Designing a nanobody against a Peptoniphilus protein

A lone tyrosine sits on a strand among isoleucines and phenylalanines, with lysines and an arginine nearby. This patch belongs to our target, the putative Se/S carrier protein-like domain-containing protein from Peptoniphilus. What would you set against such a surface? The structures and outcomes that follow are a model's predictions, plausible but never checked by experiment.

The target, possibly one domain of the full protein, is: MLKYYLFTFESSNRAMKAELAVNDMDGVRLIPLLPKISAGCGLMMKCEVEKFDEVKNIFIKNNIEIAGIYSVGEDSEVLRII

The starting nanobody is: QLQLQESGPGLVKPSETLSLTCTVSGGSVSSSNAIWGWIRQPPGKGLEWIGHILYIEYTFYNPSLENRVTISVDTSKNQFSLKLSSVTAADTAVYYCARLEYTGGFRVSVVVRGQGTLVTVSS

Folding the sequences together gives this model.
């Protein structure tokens, strides 16, 4: 069972634009990059499972560039989706 | 060798639902890391990405169409499909199914494409 999703970014500017685009949505926040994940930016956006479709659509609509998407399971297994 | 073939009605009435199926052969629709998508080309215009599905589960849609589009997979038939509701003449186009790959962020490019099928929306 999944716990949450993670979005990664090429830069801090893109991470900040993503945060502005989700506009303080519950269940969505920036967190430090996890050790297992390589990205161009030290921040990721953590997204609760039930918010994933909404955030994904917001990013596409607002042309938010992401580097990748990961899923995190209950066993803390991190799998790359994108 | 992977091959894709579109099937479905070539004529759809305004306000109805356009429904197309893509049959996958020479590979599995459930293949690891597979991205299956739909693109279209209206007369005299360039290619437009409609949407795609990743790992038979995650859907990504063009924002201009997202309220009208559904992409799904039937693993038992080795097929994936497109439904586009409430069509108008603007939806007249050649529709292609495709195997896609990510080229950065949400951007995709075509690896393998079907022959395409013309769908005309007309009274």
């Amino acid at each position: 069972m999944l716990k949450y999703y993670l979005f990664t970014f090429e830069s801090s500017n893109r991470a900040m634009k993503a945060e502005l685009a989700v506009n303080d949505m519950d269940g969505v926040r920036l967190i430090p990059l996890l050790p297992k994940i390589s990205a161009g930016c030290g921040l990721m956006m953590k997204c609760e499972v039930e918010k994933f479709d909404e955030v994904k659509n917001i990013f596409i609509k607002n042309n938010i560039e992401i580097a990748g998407i990961y899923s995190v399971g209950e066993d803390s297994e991190v799998l790359r989706i994108i | 060798q992977l091959q894709l073939q579109e099937s479905g009605p070539g004529l759809v009435k305004p306000s109805e639902t356009l429904s197309l199926t893509c049959t996958v052969s020479g590979g599995s629709v459930s293949s690891s890391n597979a991205i299956w998508g739909w693109i279209r080309q209206p007369p005299g215009k360039g290619l437009e990405w409609i949407g795609h599905i990743l790992y038979i589960e995650y859907t990504f849609y063009n924002p201009s169409l997202e309220n009208r589009v559904t992409i799904s997979v039937d693993t038992s038939k080795n097929q994936f499909s497109l439904k586009l509701s409430s069509v108008t003449a603007a939806d007249t186009a050649v529709y292609y199914c495709a195997r896609l790959e990510y080229t950065g962020g949400f951007r995709v490019s075509v690896v393998v494409r079907g022959q395409g099928t013309l769908v005309t929306v007309s009274s």

Numbering runs straight along each chain and follows no antibody scheme. Residues are the binder's unless assigned to the target. Each step alters the incumbent, the best design so far, and is judged against it. The start has no reliable placement on the target, so we have no contacts to quote for it.

We begin in the CDR3 loop. True or false: Tyr102→Phe would cost the nanobody some of its predicted binding? True, binding is predicted to fall. Removing the hydroxyl leaves the placement uncertain, so no contact explains the loss.

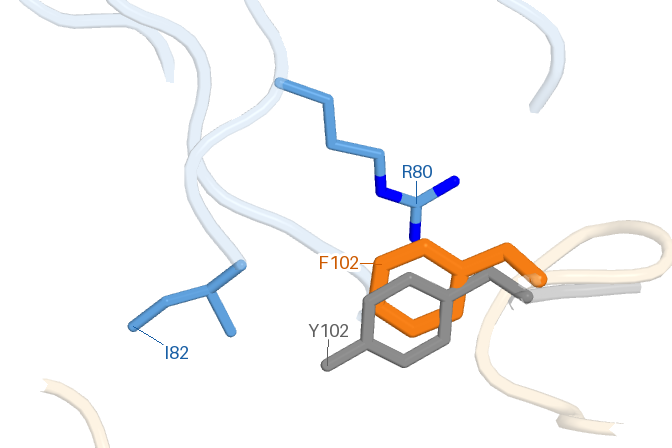
Tyr102→Phe near target Arg80 and Ile82, with the old binder laid onto the new pose, the old side chain gray, the new one orange and target residues blue. In every panel, a dashed line is a polar contact in that particular model; the text counts only contacts that most of the models share.

Now take Leu54→Phe, Phe60→Leu and Tyr61→Phe, all in CDR2. Is this variant a poorer binder than the incumbent? Yes, the model makes it poorer. With no settled pose, we cannot say which of these hydrophobic replacements is responsible.

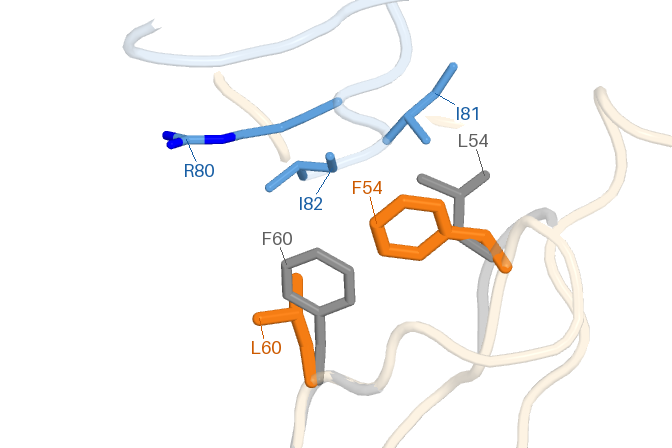
Phe60→Leu and Leu54→Phe near target Arg80, Ile81 and Ile82, with the old binder laid onto the new pose.

Suppose we remove aromatic rings, with Tyr58→Ile and Phe60→Gln in CDR2 and Phe106→Val in CDR3. Is the result a stronger or weaker binder? Weaker, by prediction. Lost packing surface may matter, but the pose is too doubtful to show it.

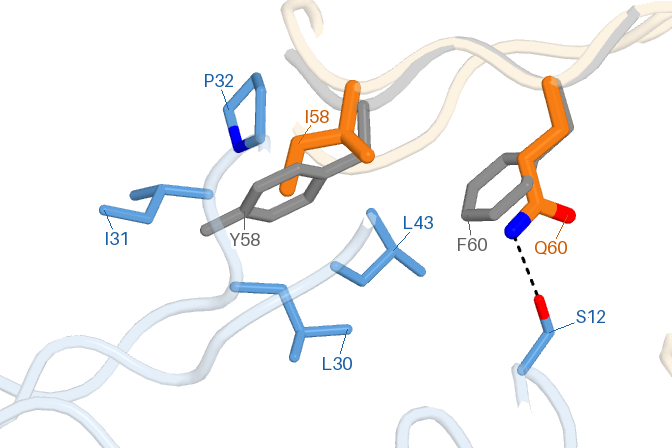
Tyr58→Ile and Phe60→Gln near target Leu30, Ile31 and Pro32, with the old binder overlaid on the new pose.

True or false: Phe60→Leu on its own would cost some binding? True, computed binding drops. The placement stays unresolved, but this single change suggests that leucine is an inadequate substitute for the ring.

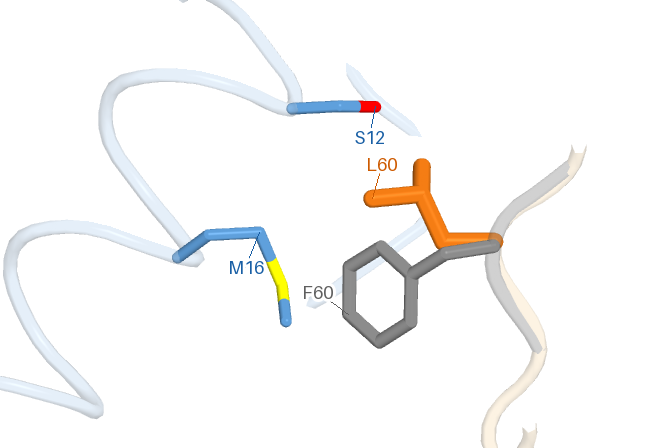
Phe60→Leu near target Ser12 and Met16, with the old binder overlaid on the new pose.

Do Tyr58→Phe, Tyr102→Val and Phe106→Leu together make a poorer binder? Yes, they are predicted to. Every one shrinks a side chain, though without a dependable pose we cannot trace the cost.

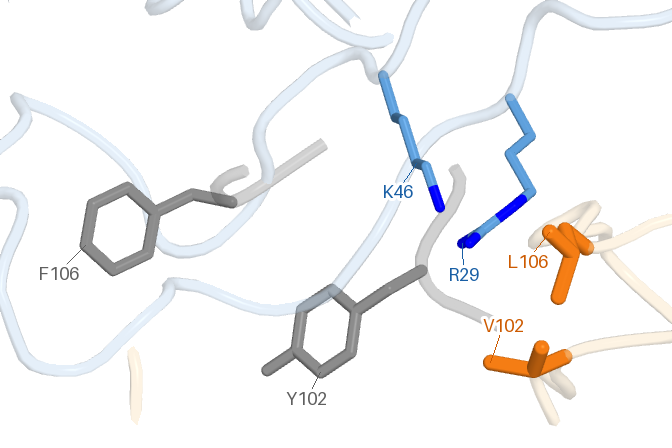
Phe106→Leu and Tyr102→Val near target Arg29 and Lys46, with the old binder laid onto the new pose.

Tyr58→Glu adds a charge, while Phe60→Trp and, in CDR3, Gly105→Tyr add bulk. Is the binder stronger or weaker? Weaker, in the model. It finds no convincing position, and the effects of charge and size cannot be separated.

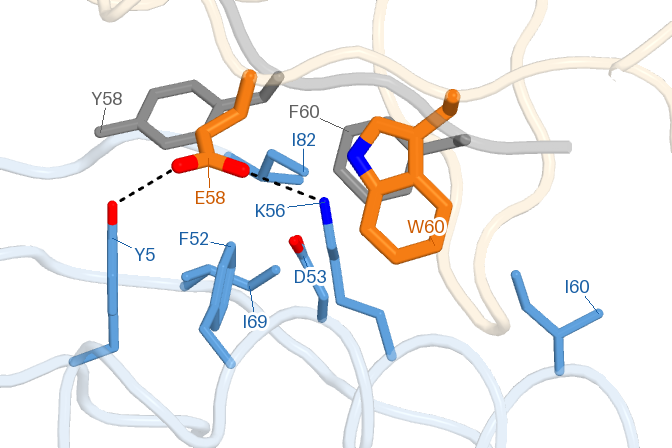
Tyr58→Glu and Phe60→Trp, with target residues including Tyr5, Phe52, Lys56 and Ile60.

True or false: Leu54→His, Tyr55→Trp and Phe60→Tyr, all in CDR2, would cost binding? True, a loss is predicted. Each new ring carries a polar group that could be costly to bury, but no trustworthy contacts support that guess.

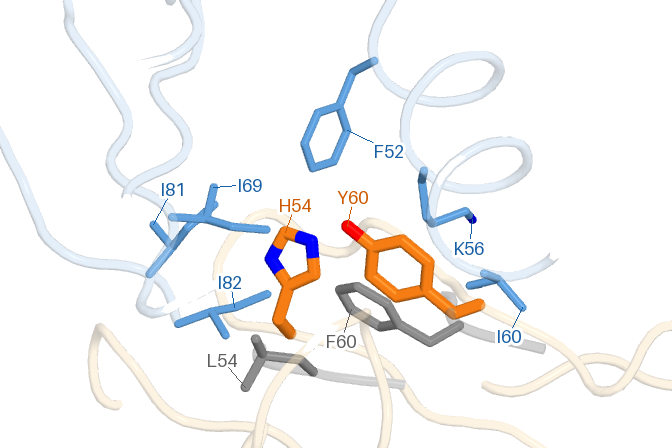
Phe60→Tyr and Leu54→His, with target residues including Lys56, Ile60, Ile81 and Ile82.

Still working from the start, consider Tyr102→His. Is it a poorer binder? No, it is predicted to be better, and it becomes the incumbent. The nanobody now takes a credible pose, with His102 resting against target Ile82. Since phenylalanine does not help here, we may infer that a smaller, more polar ring suits this spot.

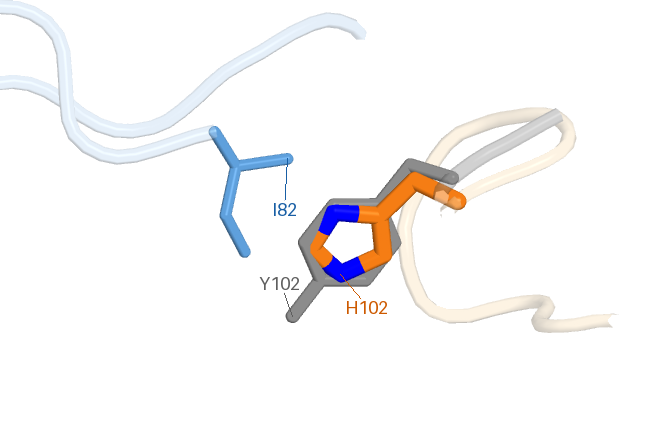
Tyr102→His beside target Ile82.

Next come Tyr55→Leu and Tyr61→Phe. Tyr55 lies against target Ile81 and hydrogen-bonds to its backbone, while Tyr61 only grazes target Ile60. Is the variant stronger or weaker? Stronger, by prediction, and both changes are kept. Leu55 still meets target Ile81 without the hydrogen bond, Phe61 keeps the faint touch, and Tyr58 gains a hydrogen bond to target Tyr5. Perhaps leucine fits the aliphatic isoleucine well and lets the loop settle.

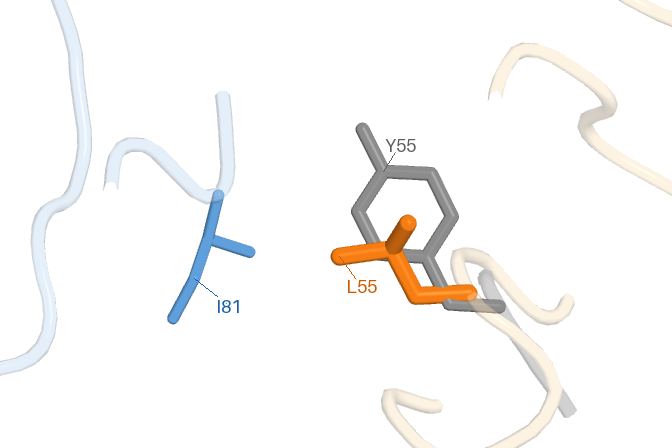
Tyr55→Leu beside target Ile81.

Consider Gly105→Met, where the glycine just brushes target Ile66 and Ile82. True or false: this would cost binding? True, and the predicted loss is large. The pose is no longer reliable. There may be no room for a long side chain, or CDR3 may need a backbone shape that glycine adopts easily.

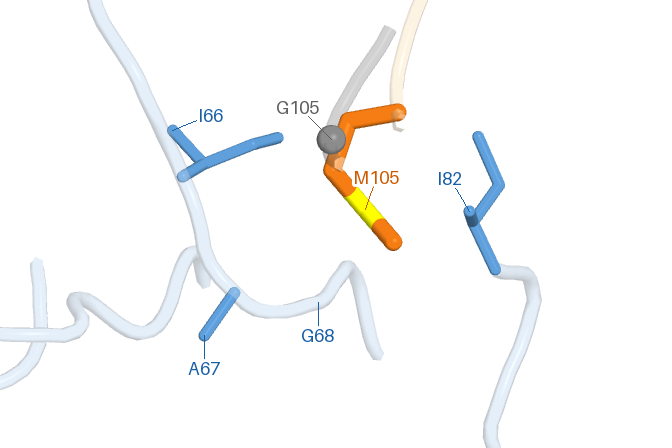
Gly105→Met with target Ile66, Ala67, Gly68 and Ile82.

Now try Ile56→Ala with Tyr58→Ile. Ile56, in CDR2, has no lasting contact, whereas Tyr58 hydrogen-bonds to target Tyr5 and nestles against target Tyr5, Phe52 and Ile81. Is this a poorer binder? Yes, the model finds it poorer. Ile58 keeps target Phe52 and Ile81 but loses target Tyr5 entirely. Leu55 leaves target Ile81, and Phe60 replaces Phe106 against target Ile69. The missing ring and hydroxyl are a plausible cause, though Ala56 may contribute.

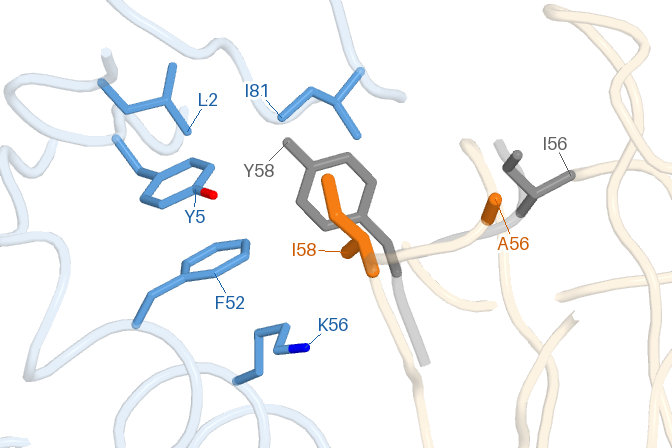
Tyr58→Ile and Ile56→Ala, with target residues including Tyr5, Phe52 and Ile81.

Phe61→Tyr restores a hydroxyl to a residue that scarcely reaches target Ile60. Is the binder stronger or weaker? Neither, it is predicted to be about on par, and the incumbent stays. Tyr61 makes the same glancing contact. This hydroxyl seems to matter little, which points to Tyr55→Leu as the source of the earlier paired gain.

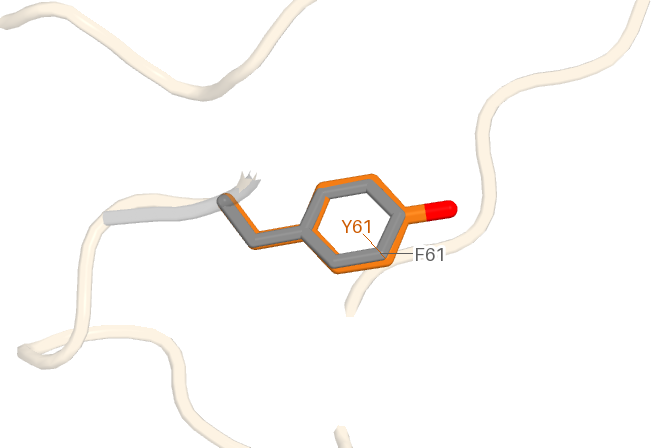
Phe61→Tyr, with no target residue near enough to draw.

Take Leu55→Ala, Tyr58→Trp and Phe60→Leu. Leu55 meets target Ile81, Tyr58 holds its place by target Tyr5, Phe52 and Ile81, and Phe60 lies against target Lys56, Ile60 and Ile82. True or false: these changes would cost binding? True, predicted binding falls sharply. No dependable pose remains. Alanine and leucine may leave gaps while tryptophan crowds its neighbours, but we cannot divide the blame.

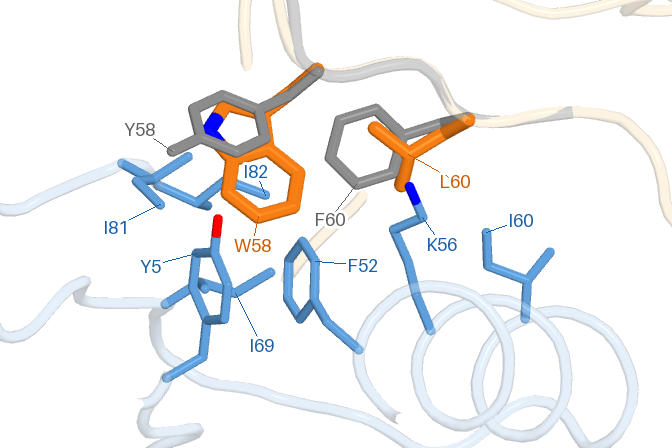
Tyr58→Trp and Phe60→Leu near target Tyr5, Phe52, Lys56 and Ile60, with the variant laid onto the earlier pose.

What of Leu55→Ala, Phe61→Pro and His102→Asn? The old residues touch target Ile81, Ile60 (faintly) and Ile82, respectively. Is the variant a poorer binder? Yes, far poorer in the model, which cannot place it with confidence. Proline could distort the backbone, and the other changes take away packing surface. Any of them might be responsible.

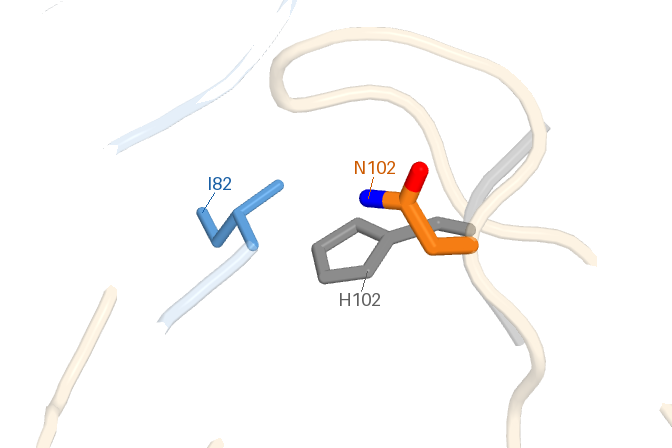
His102→Asn beside target Ile82.

Now pair Tyr58→Phe with Phe61→Ile. Tyr58 sits against target Tyr5, Phe52 and Ile81, hydrogen-bonding to the first, and Phe61 skims target Ile60. Stronger or weaker? Much weaker, by prediction. Phe58 keeps the packing partners but cannot form the hydrogen bond, and Ile61 still skims target Ile60. The lost bond probably matters, though the contacts hardly explain so large a drop.

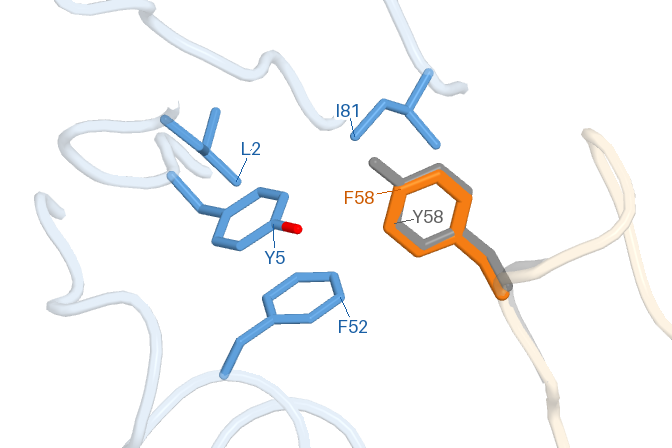
Tyr58→Phe with target Leu2, Tyr5, Phe52 and Ile81.

This step combines Ile35→Val in CDR1 with Leu54→Val and Glu57→Ser in CDR2. Only Leu54 has steady contacts, with target Ile81 and Ile82. True or false: these smaller side chains would cost binding? False, the design gains predicted binding, and all three changes are carried forward. Val54 touches only target Ile81, while Phe106 now reaches target Ile82 and Phe60 reaches target Ile69. Trimming may let those rings sit closer, but no single change can claim the credit.

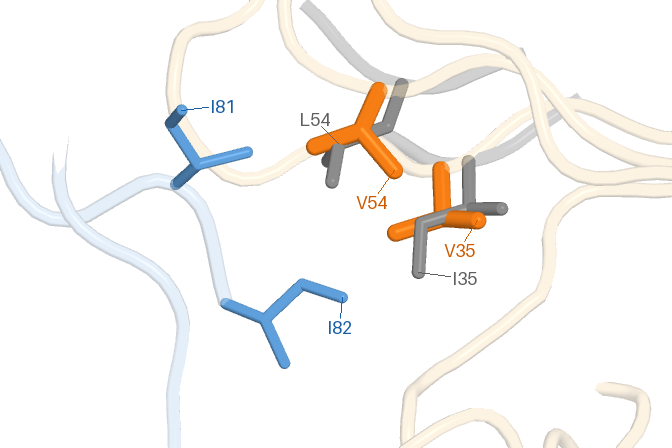
Leu54→Val and Ile35→Val, with target Ile81 and Ile82.

Consider Tyr58→Phe again, now with its neighbour Thr59→Val. Tyr58 has the same packing and the hydrogen bond to target Tyr5, and the backbone of Thr59 hydrogen-bonds to target Lys56. Is this a poorer binder than the incumbent? Yes, it is computed to be poorer. Val59 keeps the backbone bond, and Phe58 packs as the tyrosine does but without its hydrogen bond. Leu55 also loses target Ile81, and Phe106 loses target Ile82. Suspicion again falls on the missing tyrosine hydroxyl, although it is not removed in isolation.

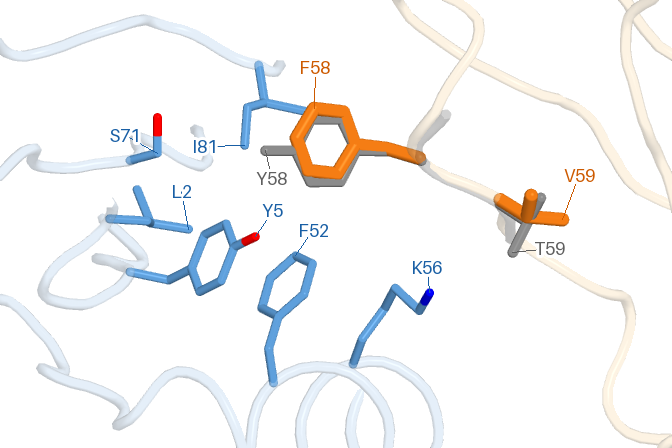
Tyr58→Phe and Thr59→Val, with target residues including Tyr5, Phe52, Lys56 and Ile81.

Take Leu55→Phe and Phe60→Arg. Leu55 rests on target Ile81, and Phe60 spans target Lys56, Ile60, Ile69 and Ile82. Is the variant stronger or weaker? Far weaker, by prediction, and its placement becomes uncertain. Arginine would bring a positive charge among isoleucines and beside a lysine, which is likely unfavorable. The ring at 55 may add to the trouble.

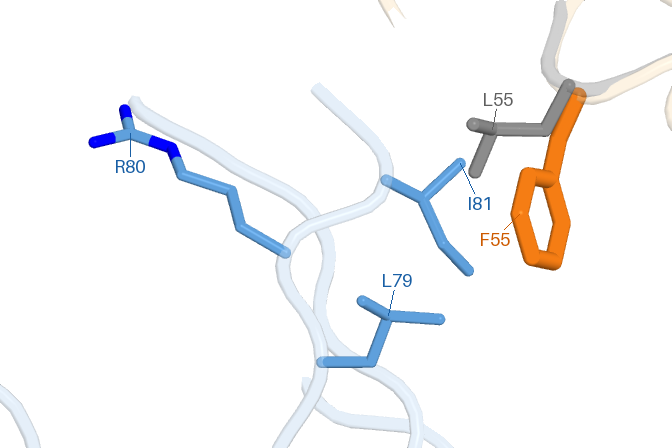
Leu55→Phe near target Leu79, Arg80 and Ile81, with the variant laid onto the earlier pose.

The best design overall therefore carries Ile35→Val, Leu54→Val, Tyr55→Leu, Glu57→Ser, Tyr61→Phe and Tyr102→His. It is predicted to bind far better than the start, though the model is only moderately confident of its interface.

Its sequence is: QLQLQESGPGLVKPSETLSLTCTVSGGSVSSSNAVWGWIRQPPGKGLEWIGHIVLISYTFFNPSLENRVTISVDTSKNQFSLKLSSVTAADTAVYYCARLEHTGGFRVSVVVRGQGTLVTVSS

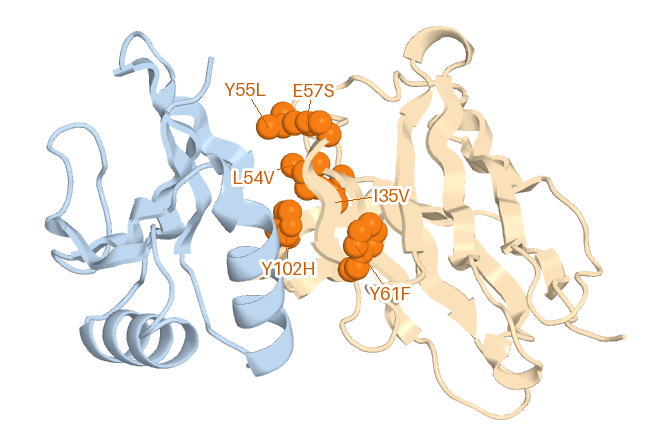
The whole final complex, with the target pale blue, the binder pale orange and the side chains that differ from the start as orange spheres.

So what does this target want? The predictions favor hydrophobic cover for its isoleucine-rich helix and strand surface, supplied mostly by CDR2 and CDR3. They favor tyrosine at 58, whose ring packs against target Tyr5, Phe52 and Ile81 while its hydroxyl can bond to target Tyr5. They favor phenylalanine at 60, bridging helix and strands, and at 106, against target Phe59, Ile60, Ile66, Ile69 and Ile82. The case for 58 and 106 rests on contacts and combined changes alone.

Around these rings, the predictions favor modest side chains: histidine at 102 against target Ile82, and leucine at 55 and, less certainly, valine at 54 against target Ile81. Thr59 offers its backbone to target Lys56. In the framework, Trp49 and Pro63 meet target Ile60, with Pro63 also reaching target Lys61, though neither is varied. Position 61 accepts phenylalanine or tyrosine.

What should you avoid? The predictions argue against bulk at 105, against tyrosine or phenylalanine at 102, and against giving up the ring at 60. With less certainty, they also warn against a charge at 60, alanine at 55, a non-aromatic residue at 61 and the loss of the hydroxyl at 58.